Swapping side chains on a minibinder for peptidoglycan lytic exotransglycosylase

The target is peptidoglycan lytic exotransglycosylase from Enterobacteriaceae.

Target sequence: MDGVLPDLQPLFEKYAQEIDWRLLAAISYQESHWDPLATSPTGVRGLMMLTKNTAQSLGLTDRTDAEQSISGGVRYIQDMMGKVPETVPEEERIWFALAAYNMGYAHMLDARALTVKTRGNPDSWADVKQRLPLLSQKQYYSKLTYGYARGHEAYAYVENIRKYQISLVGYLQEKEKQAAEAIKLAQDYPAVSPAEFDTETFPFSSFLSQPSSNYLSHSPSLPFSLKKKDEN

Starting binder: MSRNELEGVVKDMLKAAKSGDPGDIREFLEKYGKLDFTEEDFDEMEKMLEKRYKEAKDEKEKEDVQNALEILIRLRAKHLQ

However plausible they look, all structures and binding effects here are computed predictions, not measurements.

Q: What does Ala77Lys do in the binder's helix 4?

A: The modelled interaction gets much weaker. Ala77 rests against the target's Pro122, and with lysine the binder has no reliable pose. A long, charged side chain may not fit where a methyl group sits.

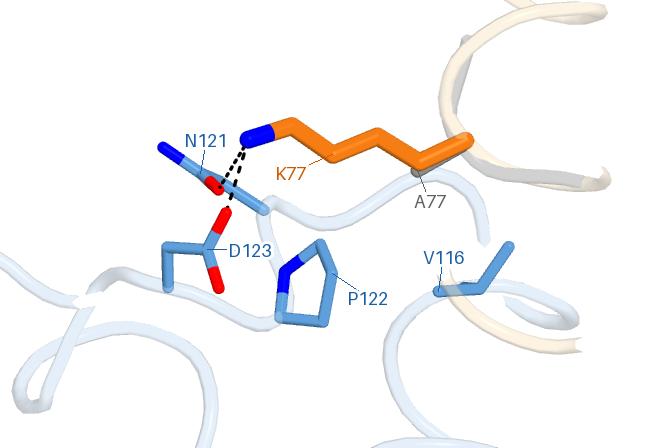
Ala77Lys, with the old side chain gray, the new one orange, and target residues Val116, Asn121, Pro122 and Asp123 blue. Throughout, dashed lines are the polar contacts of just the one model drawn; some don't hold up in repeat predictions, and the text doesn't count them.

Q: How does Glu46Leu, in helix 3, fare?

A: It is predicted to bind more weakly. Glu46 forms a salt bridge with target Lys117, whereas the uncharged leucine only grazes target Lys143 and Thr145. Losing the charge pair probably matters, though contacts elsewhere also slip.

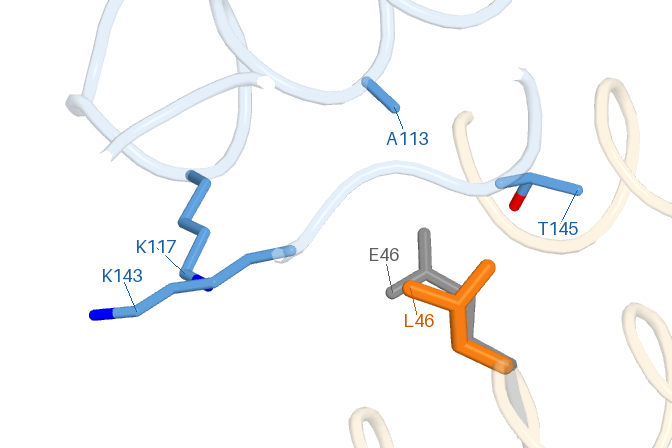
Glu46Leu beside target Ala113, Lys117, Lys143 and Thr145.

Q: What about Arg76Lys, in helix 4?

A: The calculation strongly disfavors it. Arg76 lies against target Val116 and Lys117, despite sharing the latter's positive charge. Lysine keeps only the Val116 contact, suggesting that arginine's broader surface is useful here.

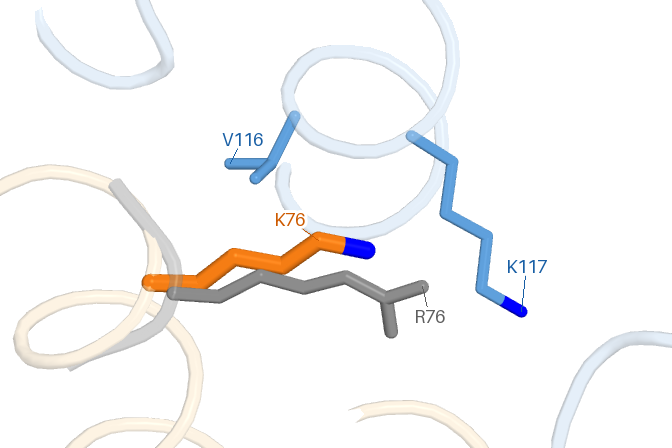
Arg76Lys with target Val116 and Lys117.

Q: What happens with Glu50Tyr + Leu69Val, spanning helices 3 and 4?

A: This variant is inferior by the score. Tyr50 touches target Thr145 and Tyr146 but lacks glutamate's hydrogen bond to Thr145. Leu69 only skims those residues, while Val69 meets target Leu109. Binder Glu70 and Ile73 also lose some packing, and neither swap can be blamed alone.

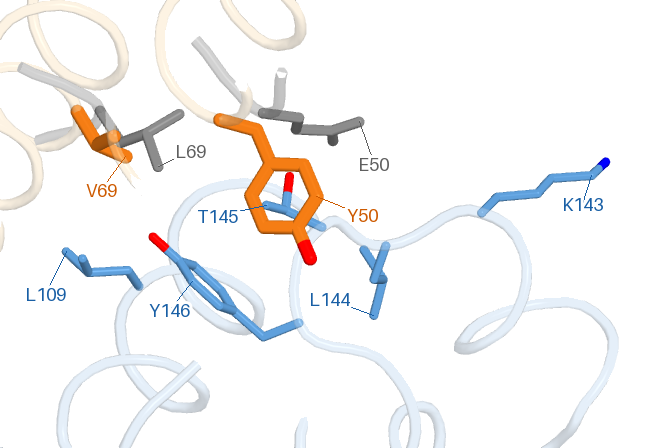
Glu50Tyr + Leu69Val near target Leu109, Thr145 and Tyr146.

Q: And Leu69Met + Ile73Gln, both in helix 4?

A: Predicted binding is far weaker, and no dependable pose emerges. Ile73 nestles among target Leu109, Arg112, Ala113 and Pro122. A polar amide plausibly suits this largely nonpolar patch poorly, although the methionine could contribute.

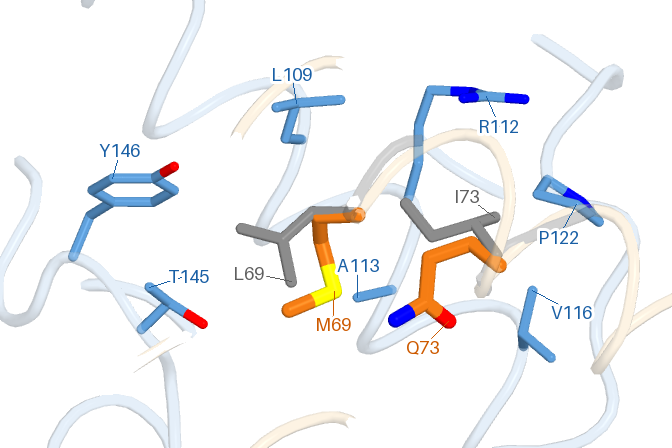
Leu69Met + Ile73Gln, laid onto the working design's pose, near target Leu109, Arg112, Ala113 and Pro122.

Q: How does Glu50Gly + Leu80Ile compare?

A: The modelled interaction weakens. Glycine gives up the hydrogen bond and most of the contact with target Thr145. Near the end of helix 4, Leu80 reaches target Val116 and Arg119, but isoleucine reaches only Val116. Either loss could matter, as could glycine's tendency to destabilize helices.

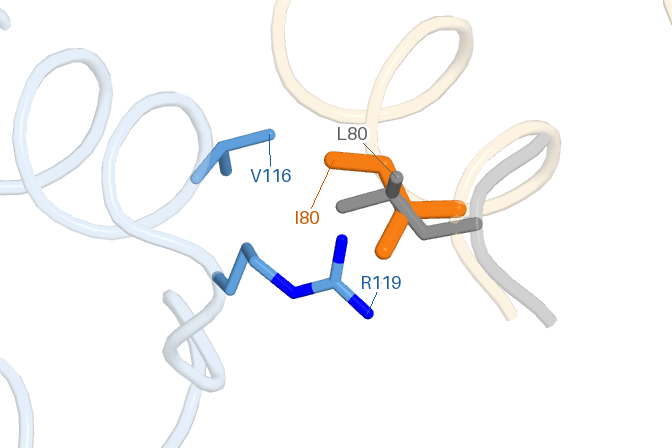
Leu80Ile beside target Val116 and Arg119.

Q: What comes of Gln66Arg + Glu70Ala, a turn apart on helix 4?

A: The pair is far inferior by the score. Arg66 keeps glutamine's contacts with target Tyr105 and Leu109 and adds Ala106. Ala70, however, loses glutamate's salt bridge to target Arg112 and its close fit against Pro85 and Leu109. That seems the likelier cost, though the swaps are not tested separately.

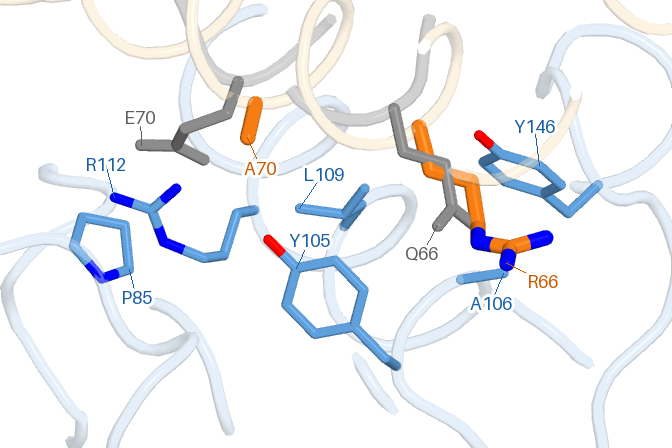
Gln66Arg + Glu70Ala among target Pro85, Tyr105, Ala106, Leu109 and Arg112.

Q: What does Gln66Asn do?

A: It is predicted to bind more tightly and becomes the working design, replacing the starting sequence. Asparagine, one carbon shorter, still sits against target Tyr105 and Leu109 and adds a hydrogen bond to target Tyr146, which may explain the gain. Elsewhere, binder Ala77 picks up target Val116, while binder Glu50 loses its hydrogen bond.

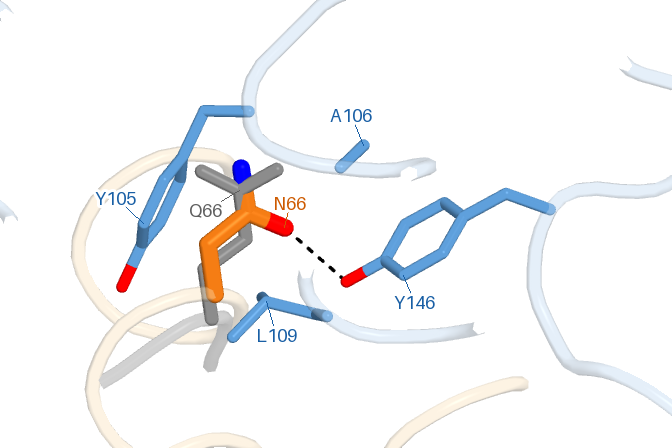
Gln66Asn with target Tyr105, Ala106, Leu109 and Tyr146.

Q: With Asn66 in place, how does Asp43Tyr in helix 3 fare?

A: It is heavily disfavored by the calculation, which cannot place the binder with confidence. Asp43 only brushes target Lys117, so its contacts do not explain so large an effect.

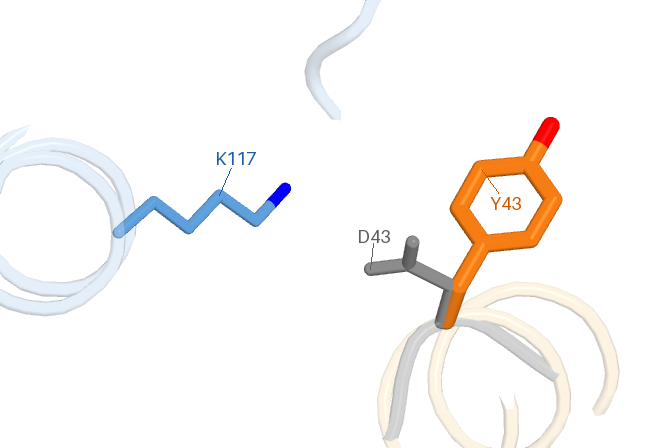
Asp43Tyr, laid onto the working design's pose, near target Lys117.

Q: What about Asn67Ala + Arg74Ala, in helix 4?

A: The modelled interaction becomes much weaker. Asn67 hardly reaches target Tyr105, but Arg74 forms a salt bridge with target Glu86. Neither alanine holds a lasting contact, and the missing bridge is the more obvious suspect.

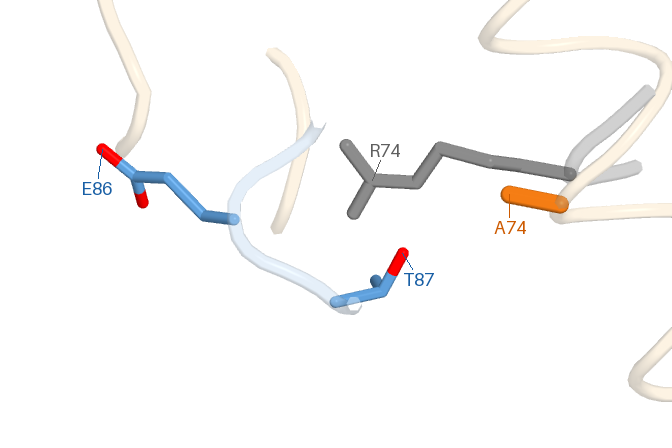
Arg74Ala beside target Glu86 and Thr87.

Q: Where does Glu50His + Arg74Met lead?

A: This variant is expected to bind far more weakly. His50 restores a hydrogen bond to target Thr145, but Met74 cannot pair with target Glu86 and merely grazes Pro85 and Thr87. Both variants lacking Arg74 suffer badly, which points to its charge without isolating it.

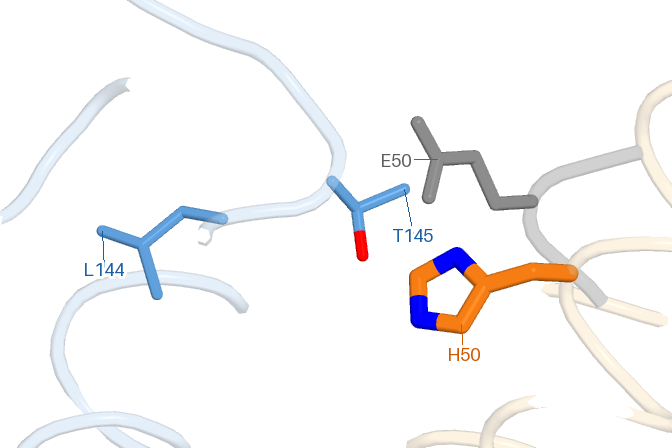
Glu50His with target Leu144 and Thr145.

Q: How does Arg76Leu turn out?

A: By the score, it is greatly inferior. Leucine still touches target Val116 and Lys117 and removes the like-charge pairing, while binder Asp43 gains a salt bridge to Lys117. Yet binder Glu70 and Ala77 lose contact with target Leu109 and Pro122, respectively. Perhaps the smaller side chain changes how helix 4 sits.

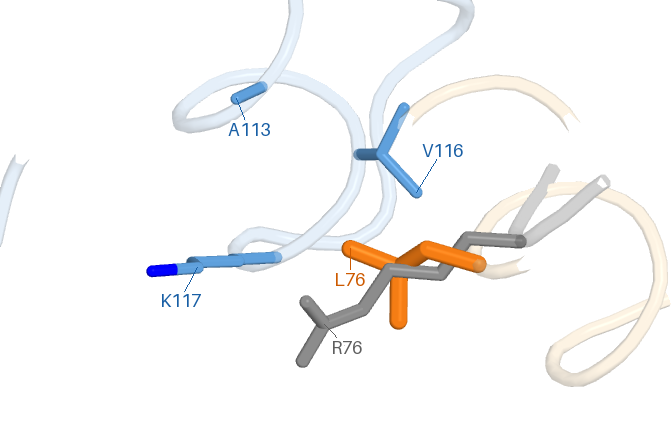
Arg76Leu near target Ala113, Val116 and Lys117.

Q: What is the effect of Ile73Leu?

A: Predicted binding is about the same, and the working design keeps Ile73. Leucine holds on to target Arg112, Ala113 and Pro122, though not Leu109. The patch apparently accepts either nonpolar shape.

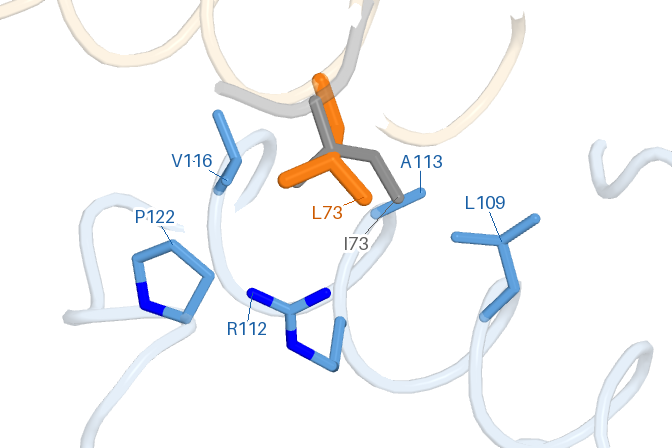
Ile73Leu among target Leu109, Arg112, Ala113 and Pro122.

Q: What happens with Leu69Phe + Arg76Trp?

A: The modelled interaction gets stronger, and both swaps join the working design. Leu69 by now rests on target Thr145 and Tyr146, and phenylalanine extends that contact to target Leu109 and Ala113. Trp76 covers target Val116 and Lys117 as arginine does, without the positive charge. Broad rings may fill these spots better, but neither swap can take the credit alone.

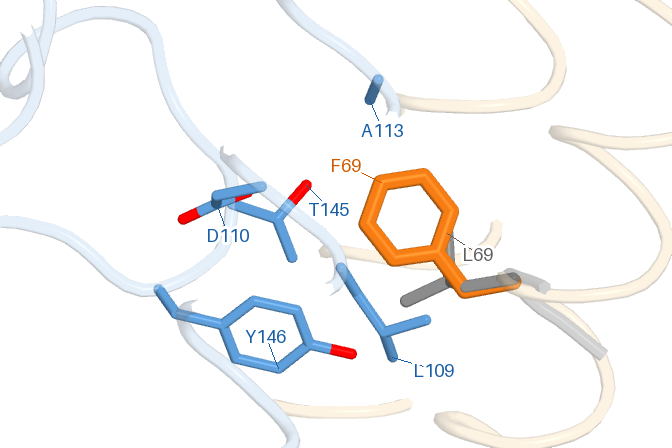
Leu69Phe with target Leu109, Ala113, Thr145 and Tyr146.

Q: And Glu46Met, back in helix 3?

A: The calculation disfavors it. Methionine loses the salt bridge to target Lys117 and only skims target Ala113 and Thr145. Binder Asp43 pairs with Lys117 instead, apparently without making up the difference. As with leucine here, the missing charge is the likely cause.

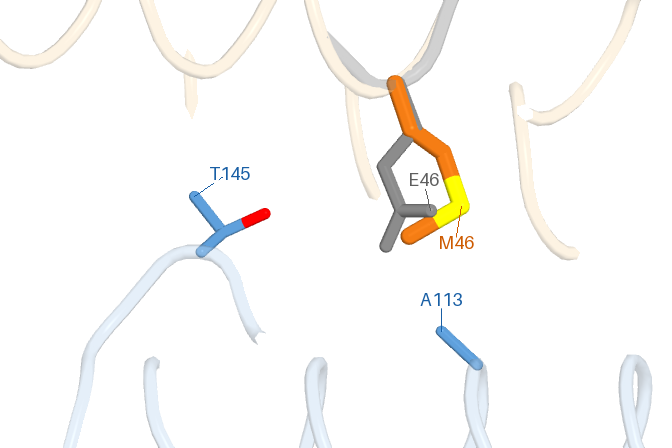
Glu46Met, with the old binder laid onto the new pose, near target Ala113 and Thr145.

The best design overall carries Gln66Asn + Leu69Phe + Arg76Trp. It has a confidently modelled interface and is predicted to bind far more tightly than the start.

Final binder: MSRNELEGVVKDMLKAAKSGDPGDIREFLEKYGKLDFTEEDFDEMEKMLEKRYKEAKDEKEKEDVNNAFEILIRLWAKHLQ

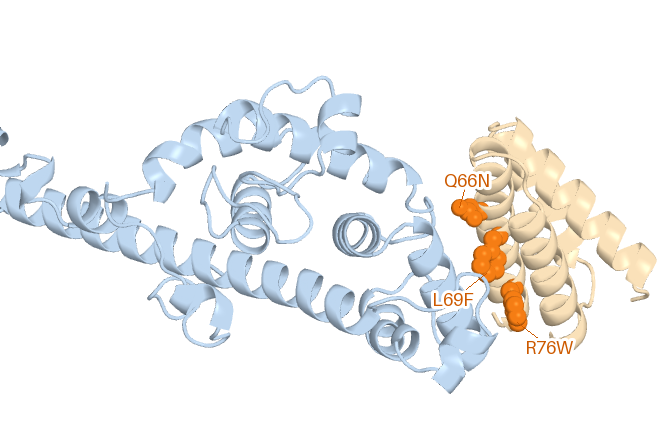
The final complex, with the target pale blue, the binder pale orange and the changed side chains as orange spheres.

The predictions favor a binder that lays helix 4 along the target helix running through Tyr105, Leu109, Ala113 and Val116. On the binder, that means a short amide at 66 to hydrogen bond with target Tyr146, isoleucine or leucine at 73, and aromatic rings at 69 and 76, supported only as a pair. Small Ala77 and nonpolar Leu80 complete that face.

Around it, the predictions favor keeping the salt bridges from binder Glu46, Glu70 and Arg74 to target Lys117, Arg112 and Glu86, respectively, with the clearest evidence for Glu46. They argue against tyrosine at binder position 43, lysine or leucine at 76, lysine at 77 and, less certainly, a polar side chain at 73.